Minibinder design against a bacterial KilA-N DNA-binding domain-containing protein

Target sequence: MEDQSLLSEETISNKIYFIRGQKVMLDRDLALLYGVETRILKQAVKRNISRFPEDFMFELNKSEFENWKSQIVISNSEKMGLRHIPAAFTEHGVLMLSSILKSDKAIQTNIQIMRIFTKVRQMLLDTTEIKVNILQIQKKLENHDKNIELVFSYLDELTEKKEDENERVKIGYKK

Starting binder sequence: DEEILEEQKYQISMTKSEIKILEYQKKNVKSKKLKKELKEAIDFLKKFLPKLISYFEKLNKLLSQ

A model of the two together, with the target as the first chain:
């Protein structure tokens, strides 16, 4: 039987957190998924630090770290082992990290992570299609209203010409 | 409205970046199975990318009127 637990969509999705309003994955979880030691991953990032601006990777602050620890379900023994503040990688950070780690495991993991993010993109596309259709309907209604206004303006001008003497002030009409 | 356009710009950029990285990995992988999986992922994203761009352009045009 093949062991698919590390590369399953469910396993990867459980390692995606929301920190600073962004989807991120933590260095220790990425290291596990890529099949490398966290130390090796950190060294690769350090050698390529210019490729990891703050919008690709950031270190949690103390408050964020404590909040994250309170949300995960692990044993007290495992919590005691969480003394180092992790680095968080955004979507772009994860993609950049996968480009500098070249193992078959890292590439396989990157494909699975990409599939999860692509589901979000498909949801965005579906939502956008609905929004576009609604706006197109609204624009057609606006154009219809403008055409009606033009007709009434023309009718008012014709009425004023017929009532030329002293009845009503003509409403402007232009052709 | 501006937020939706910015999110779509981001997703277009992400999809382009993903294609580049997957193509680079495909060049460097030795496994026939993994090379096939990379090709399939790349082909999917290349079909998906024009759809993202098309809806971005439609939405942008409608919001700018």
């Amino acid at each position: 039987m093949e062991d698919q637990s590390l590369l399953s969509e469910e396993t990867i999705s459980n390692k995606i957190y929301f920190i600073r309003g962004q989807k991120v994955m933590l260095d220790r979880d990425l290291a596990l998924l890529y099949g490398v030691e966290t130390r090796i991953l950190k060294q690769a990032v350090k050698r390529n630090i210019s490729r990891f601006p703050e919008d690709f990777m950031f270190e949690l602050n103390k408050s964020e770290f404590e909040n994250w620890k309170s949300q995960i379900v692990i044993s007290n023994s495992e919590k005691m082992g969480l003394r180092h503040i992790p680095a968080a990688f955004t979507e772009h950070g994860v993609l950049m990290l996968s480009s500098i780690l070249k193992s078959d495991k890292a590439i396989q993991t990157n494909i699975q992570i990409m599939r999860i993010f692509t589901k979000v993109r498909q949801m965005l596309l579906d939502t956008t299609e609905i929004k576009v259709n609604i706006l197109q309907i609204q624009k057609k209604l606006e154009n219809h209203d403008k055409n009606i206004e033009l007709v009434f303006s023309y009718l008012d001008e014709l009425t004023e010409k017929k009532e030329d003497e002293n009845e009503r002030v003509k409403i402007g009409y232009k052709k | 409205d501006e937020e939706i356009l910015e999110e779509q710009k981001y997703q277009i950029s992400m999809t382009k970046s993903e294609i580049k990285i997957l193509e680079y990995q495909k060049k460097n992988v030795k496994s026939k199975k993994l090379k096939k999986e990379l090709k399939e992922a790349i082909d999917f994203l290349k079909k998906f990318l024009p759809k993202l761009i098309s809806y971005f352009e439609k939405l942008n045009k409608l919001l700018s009127q």

All structures and outcomes described here were computed, and none was measured.

Design 1. The binder edits were Asp1→Gln at the N-terminus, Glu18→Asp in the first helix and Val29→Tyr in the loop between the helices. Their predicted effect on affinity was detrimental, so the starting sequence remained the reference. Glu18 had rested against the target's Leu95 and formed a salt bridge with its Arg121, while Asp1 and Val29 had only grazed the surface. The edited binder could not be placed reliably on the target, so there were no new contacts to explain the result or single out an edit.

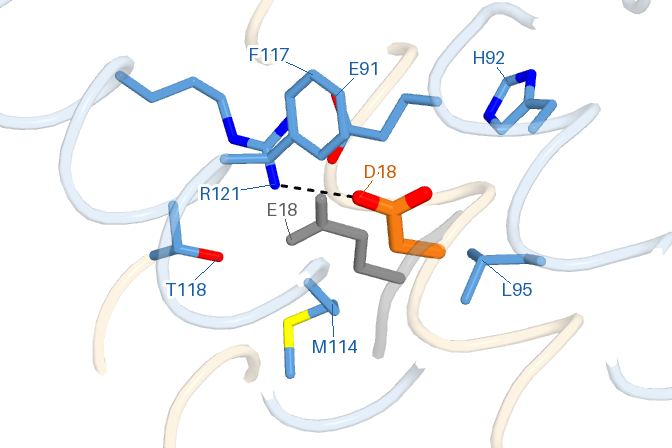
Glu18→Asp near target Glu91, Leu95, Met114 and Arg121, with the old side chain gray, the new one orange and the target's residues blue. Only one of the repeated predictions is pictured each time, with dashes for its possible hydrogen bonds; the discussion ignores those that don't recur across predictions.

Design 2. With Leu22→Tyr in the first helix and Phe48→Leu in the second, predicted binding improved, and this design became the reference. Leu22 had hardly reached the target, whereas the longer tyrosine lay against target Ile111. Phe48 had covered target Arg121, Gln122 and Leu125; leucine kept only Arg121, and the binder's Leu45 lost touch with target Met114. The new hydrophobic contact at position 22 may have outweighed these losses, but the edits were not tested separately.

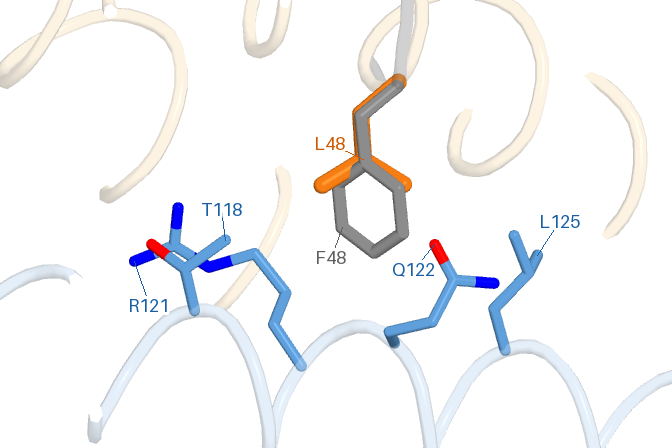
Phe48→Leu beside target Thr118, Arg121, Gln122 and Leu125.

Design 3. Once Ser13→Thr and Glu18→Ser were in the first helix, predicted affinity was far lower, and both were dropped. Position 13 only brushed target His92 with either side chain. Glu18 had lain across target Leu95 and Met114 while pairing with Arg121, but serine was too short to do more than skim Leu95 and Arg121. The binder's Tyr22 also shifted from target Ile111 to Met114, and its Tyr10 no longer leaned on Glu91. Losing both the packing and the salt bridge at position 18 was the likelier cause.

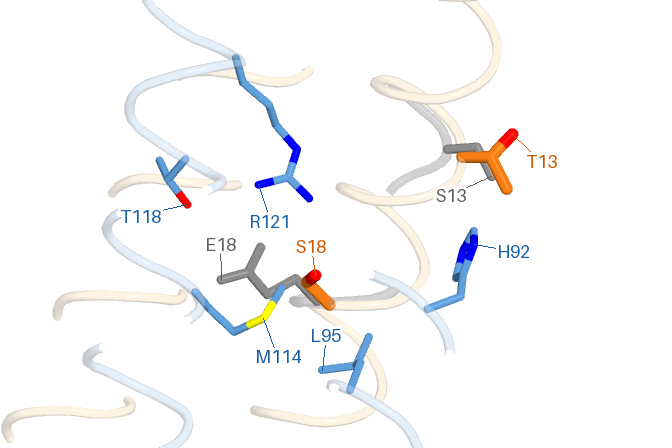
Glu18→Ser and Ser13→Thr with target His92, Leu95, Met114 and Arg121.

Design 4. In the variant carrying Leu38→Met and Leu63→Phe, both in the second helix, the modelled bond with the target was weaker than in the reference, and neither edit was kept. Methionine met the same target residues as leucine, Ile107 and Ile111. Phenylalanine made fuller contact with target Leu135, and the backbone of binder Ser31 gained a hydrogen bond to target Asp104. These contacts did not explain the decline, though a flexible methionine may cost more to hold in place than a leucine.

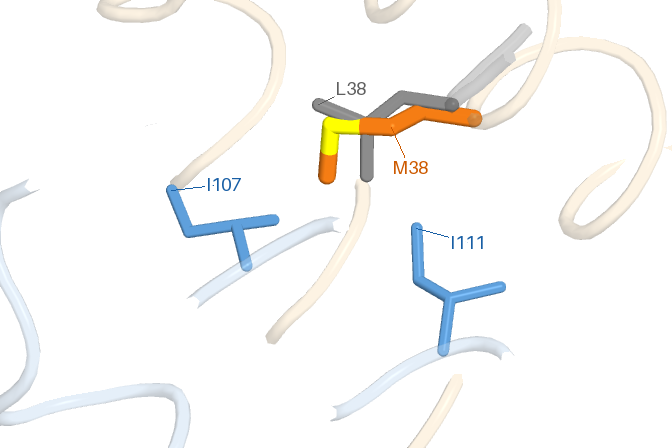
Leu38→Met next to target Ile107 and Ile111.

Design 5. The single edit Lys51→Arg, in the second helix, had a beneficial effect on predicted affinity and was carried forward. Lysine had only rested on target Leu125. Arginine kept that contact and added salt bridges to target Asp126 and Glu129, probably because its longer reach and broad guanidinium group could serve both carboxylates. Elsewhere, binder Gln11 gained a hydrogen bond to target Glu91, and binder Tyr55 settled against target Val132.

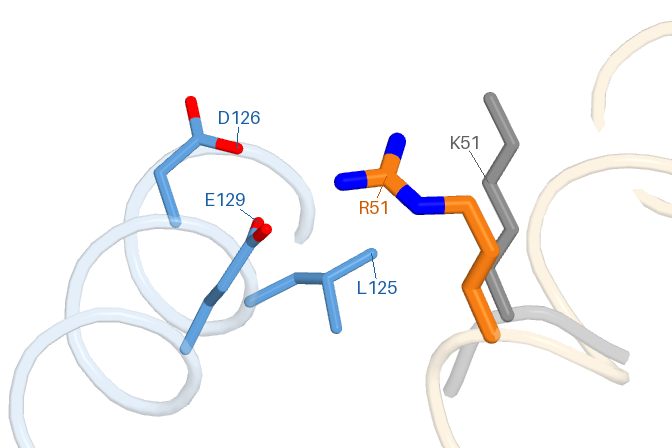
Lys51→Arg with target Leu125, Asp126 and Glu129.

Design 6. For Leu38→Met combined with Leu48→Phe in the second helix, the prediction was weakened binding, and the reference stayed. Met38 again matched leucine's contacts with target Ile107 and Ile111. Phe48 extended from target Arg121 to Gln122 and Leu125, and binder Tyr22 reached target Leu95. However, binder Leu52 lost contact with target Arg121, and binder Gln11 lost its hydrogen bond to Glu91. Sharing Met38 with design 4 cast suspicion on that residue without proving it responsible.

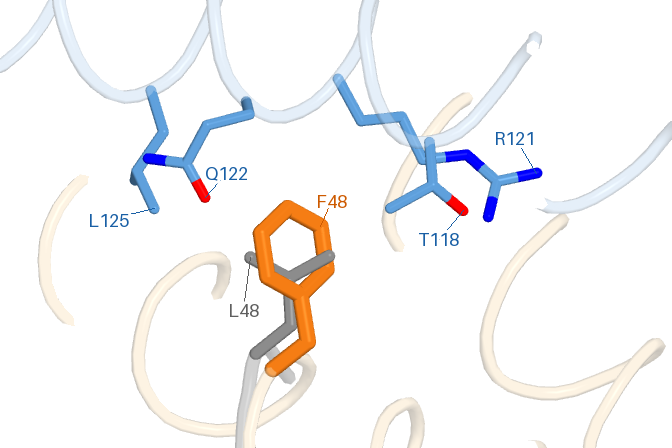
Leu48→Phe beside target Thr118, Arg121, Gln122 and Leu125.

Design 7. After Ile21→Val in the first helix and Leu34→Thr and Tyr55→Val in the second, computed affinity was higher, and all three entered the reference. Val21 preserved the contact with target Leu95. Thr34 stayed against target Ile107, gave up Asp104 and formed a hydrogen bond with Gln108, which leucine had merely touched. Val55 kept target Leu125 and Glu129 and exchanged Val132 for Thr128, but lost the tyrosine's hydrogen bond to Glu129. Smaller side chains may have let the helices sit more comfortably, with threonine suiting its partly polar surroundings, although no edit could be credited alone.

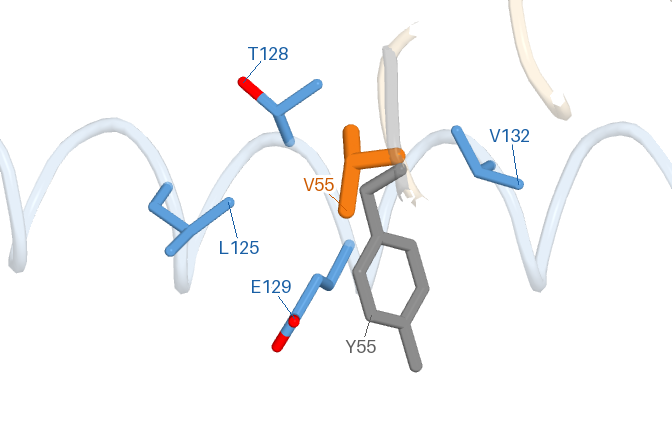
Tyr55→Val among target Leu125, Thr128, Glu129 and Val132.

Design 8. The variant with Phe44→Tyr and Arg51→Leu in the second helix was predicted to hold the target more weakly than the reference and was set aside. Tyr44 stayed on target Thr118 and added a hydrogen bond to Gln122, while binder Gln8 and Gln11 picked up target Leu124. Leu51 still touched target Leu125 but could not pair with Asp126 or Glu129. Read alongside design 5, this suggested that the lost salt bridges mattered more than the additions.

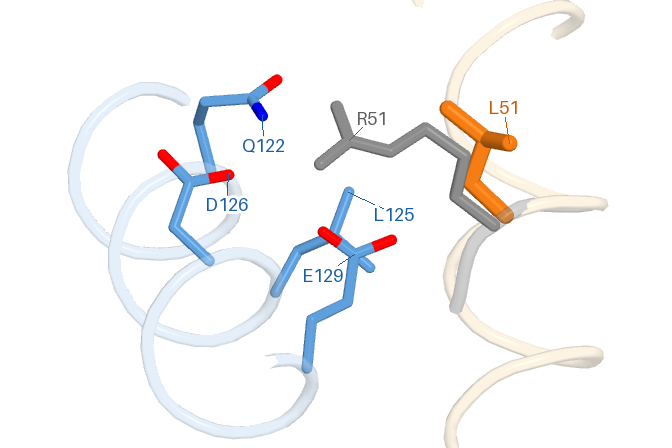
Arg51→Leu with target Gln122, Leu125, Asp126 and Glu129.

Design 9. Leu48→Tyr, made alone in the second helix, was detrimental to predicted affinity and was not kept. In the current reference, leucine lay against target Arg121, Gln122 and Leu125. Tyrosine retained the last two and formed a hydrogen bond to the backbone of Gln122, but left Arg121. The new bond may not have repaid the lost packing and the cost of taking a hydroxyl out of water.

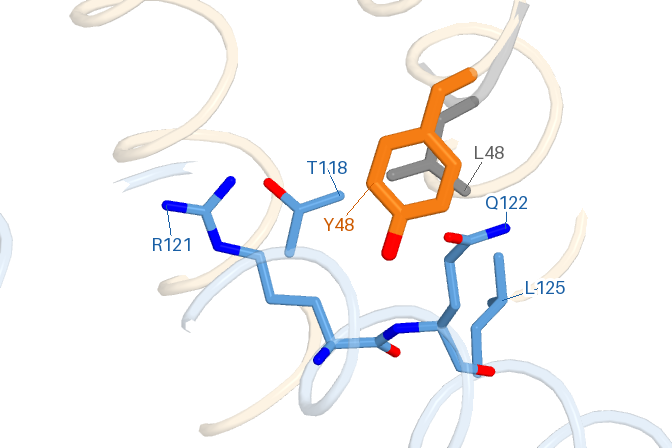
Leu48→Tyr beside target Thr118, Arg121, Gln122 and Leu125.

Design 10. With Ile4→Arg and Glu18→Asp in the first helix, modelled binding was greatly weakened, and the reference was unchanged. Arg4 traded isoleucine's contact with target Lys131 for packing and a hydrogen bond at Thr128. Asp18 kept target Leu95 and the salt bridge to Arg121, but lost Met114 and brought its negative charge close to target Glu91. The binder's Tyr10 lost its hold on that same glutamate, including a hydrogen bond. The salt bridge alone therefore seemed insufficient when the shorter side chain packed less and met a like charge, though Arg4 may have contributed.

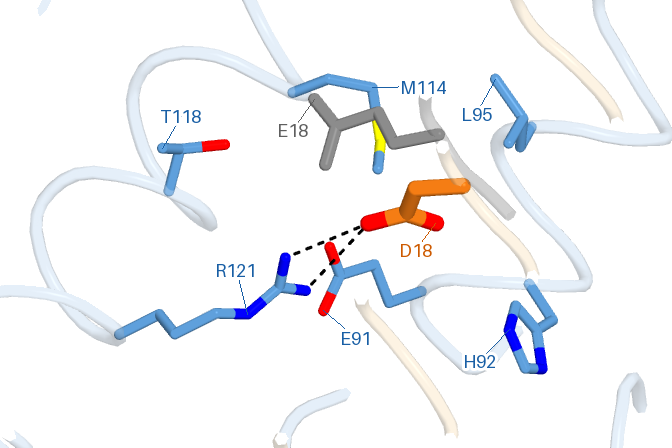
Glu18→Asp near target Glu91, Leu95, Met114 and Arg121.

Design 11. Once Glu18→Phe in the first helix and Leu62→Asp near the end of the second were introduced, expected affinity fell sharply, and both were discarded. Phe18 touched target Glu91, Leu95 and Met114 but offered Arg121 no polar partner. Asp62 gave up leucine's packing against target Val132 and Gln136, making only a backbone hydrogen bond to Lys139. Binder Gln8 also came away from target Thr128. Either edit could account for the drop, since one removed a salt bridge and the other put a charge at a largely nonpolar contact.

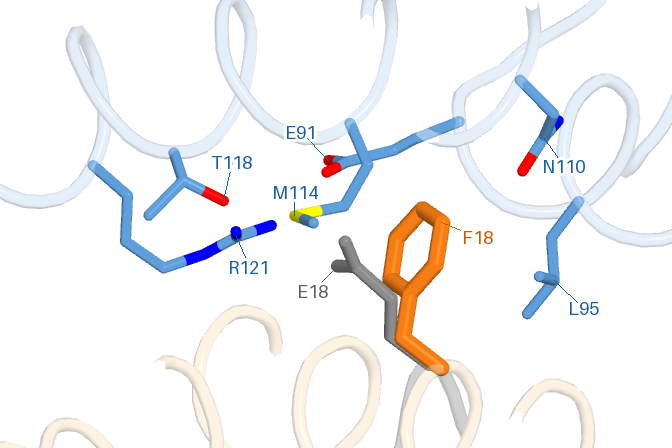
Glu18→Phe with target Glu91, Leu95, Met114 and Arg121.

Design 12. In the Lys33→His variant, the predicted bond with the target was about as strong as in the reference, which was retained. This position, early in the second helix, only grazed target Gln108 with either residue. It apparently lay too far toward the edge of the interface for the exchange to matter.

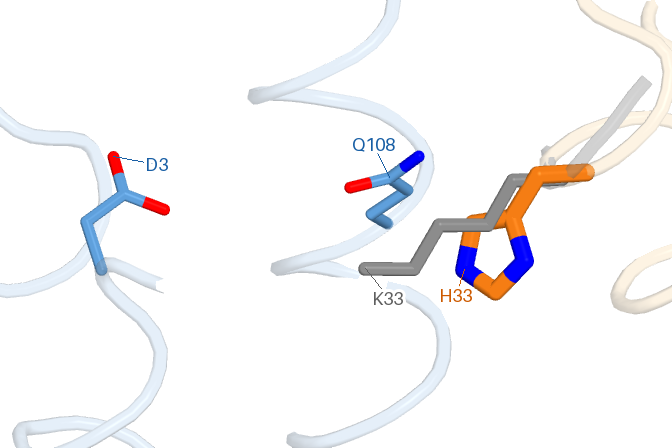
Lys33→His with target Asp3 and Gln108.

Design 13. Glu18→Gln in the first helix and Leu48→Phe in the second had essentially no predicted effect on affinity and were not adopted. Gln18 kept the contacts with target Leu95 and Met114 and replaced the salt bridge to Arg121 with a hydrogen bond. Phe48 touched target Arg121, Gln122 and Leu125, just as leucine had. Unless the edits offset each other, position 18 needed glutamate's length and a polar tip more than its charge, and position 48 could tolerate phenylalanine.

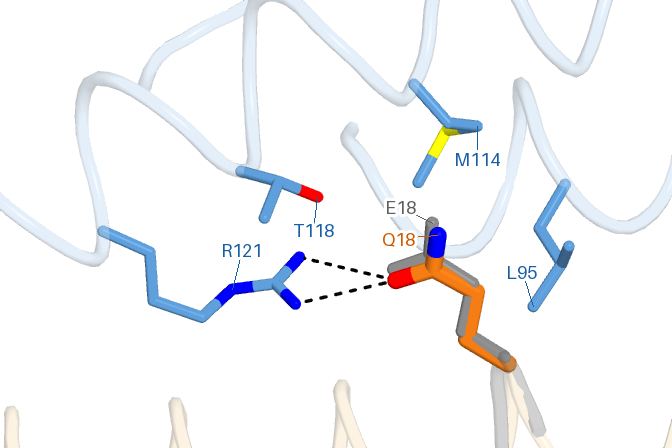
Glu18→Gln with target Leu95, Met114, Thr118 and Arg121.

Design 14. For Gln11→His and Gln25→Asn in the first helix, the prediction was improved binding, and this design became the reference. His11 gave up glutamine's hydrogen bond to target Arg121 but lay against both Arg121 and Leu124. Asn25 kept the hydrogen bond to target Ser98 and the contact with Ile107. Nearby, binder Met14 reached target Arg121, binder Glu18 gained a hydrogen bond to Thr118, and binder Tyr22 met Leu95. Binder Gln8 lost its hydrogen bond to target Thr128, and binder Leu48 left Arg121. The gain may have come from a closer fit along the first helix, but it could not be assigned to either edit.

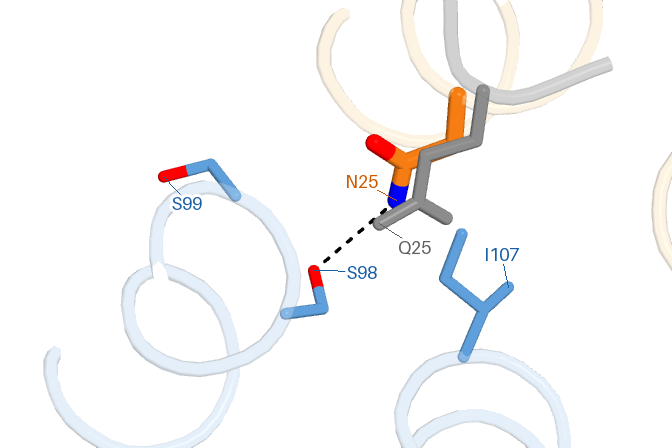
Gln25→Asn next to target Ser98, Ser99 and Ile107.

Design 15. With Ser54→Glu and Lys58→Arg in the second helix, computed affinity was about the same, so the reference stood. Position 54 made no lasting contact with the target in either form. Arg58 stayed against target Val132 and added hydrogen bonds to Asn133 and Gln136, while binder Leu48 lost target Leu125. The new bonds may have been too exposed to water to add much, or were cancelled by the lost packing.

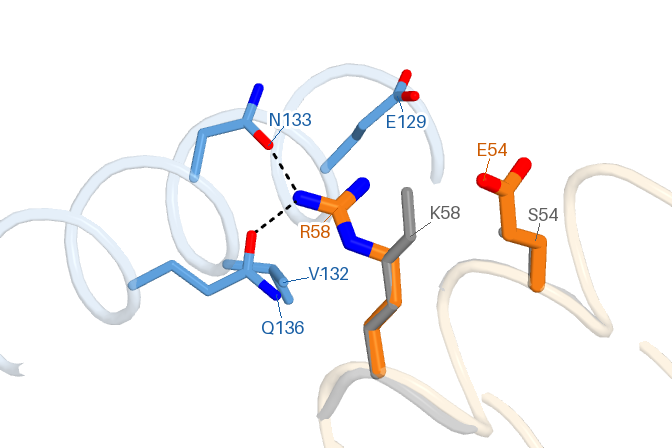
Lys58→Arg and Ser54→Glu with target Glu129, Val132, Asn133 and Gln136.

Design 16. The variant with Ser31→Asp in the connecting loop and Lys58→Arg and Leu62→Val in the second helix was predicted to bind about as strongly as the reference and was not carried forward. Arg58 repeated its hydrogen bonds and added a salt bridge to target Glu129, and Val62 preserved leucine's contacts with target Leu135 and Gln136. Against this, Asp31 pressed a like charge toward target Asp104, which serine had only brushed. Binder Phe44 and Leu48 also lost target Gln122 and Leu125, respectively. Gains and losses plausibly balanced.

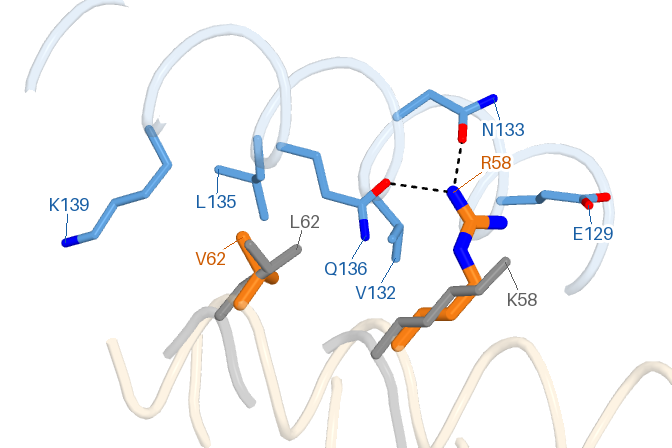
Lys58→Arg and Leu62→Val with target Glu129, Val132, Leu135 and Gln136.

The best overall was design 14, which had a confidently modelled interface and was predicted to bind far better than the starting sequence. It carried Gln11→His, Ile21→Val, Leu22→Tyr, Gln25→Asn, Leu34→Thr, Phe48→Leu, Lys51→Arg and Tyr55→Val.

Final binder sequence: DEEILEEQKYHISMTKSEIKVYEYNKKNVKSKKTKKELKEAIDFLKKLLPRLISVFEKLNKLLSQ

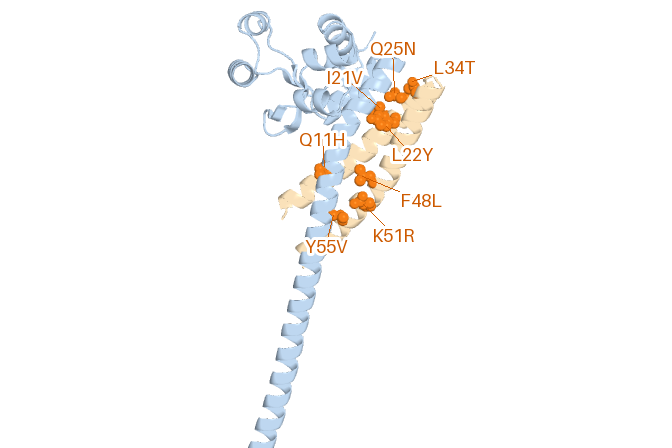
The whole final complex, with the target pale blue, the binder pale orange and the side chains that differ from the start shown as orange spheres.

The predictions favored a binder that laid two helices along the target's helical surface, with hydrophobic packing and well-placed polar partners. The clearest preferences were at binder positions 18 and 51. Position 18 called for a long side chain with a polar tip, glutamate or perhaps glutamine, to cover target Leu95 and Met114 and engage Arg121. Position 51 did best with arginine, lying on target Leu125 and pairing with Asp126 and Glu129.

Around these, the favored binder covered target Leu95 with Met14, Val21 and Tyr22, and target Ile107 and Ile111 with Leu38. Phe44 lay on target Thr118, and the aliphatic Leu48, Leu52, Val55, Leu59 and Leu62 followed the target from Leu125 to Leu135. Binder Tyr10, Asn25 and Thr34 supplied hydrogen bonds to target Glu91, Ser98 and Gln108, respectively, while His11 rested against target Arg121 and Leu124.

The predictions argued against tyrosine at binder position 48 and, from combined edits only, against short or aromatic residues at 18, leucine at 51, methionine at 38 and aspartate at 62. Edits at positions 33, 54 and 58 brought no evident benefit, and added hydrogen bonds did not reliably improve predicted binding when existing packing was lost.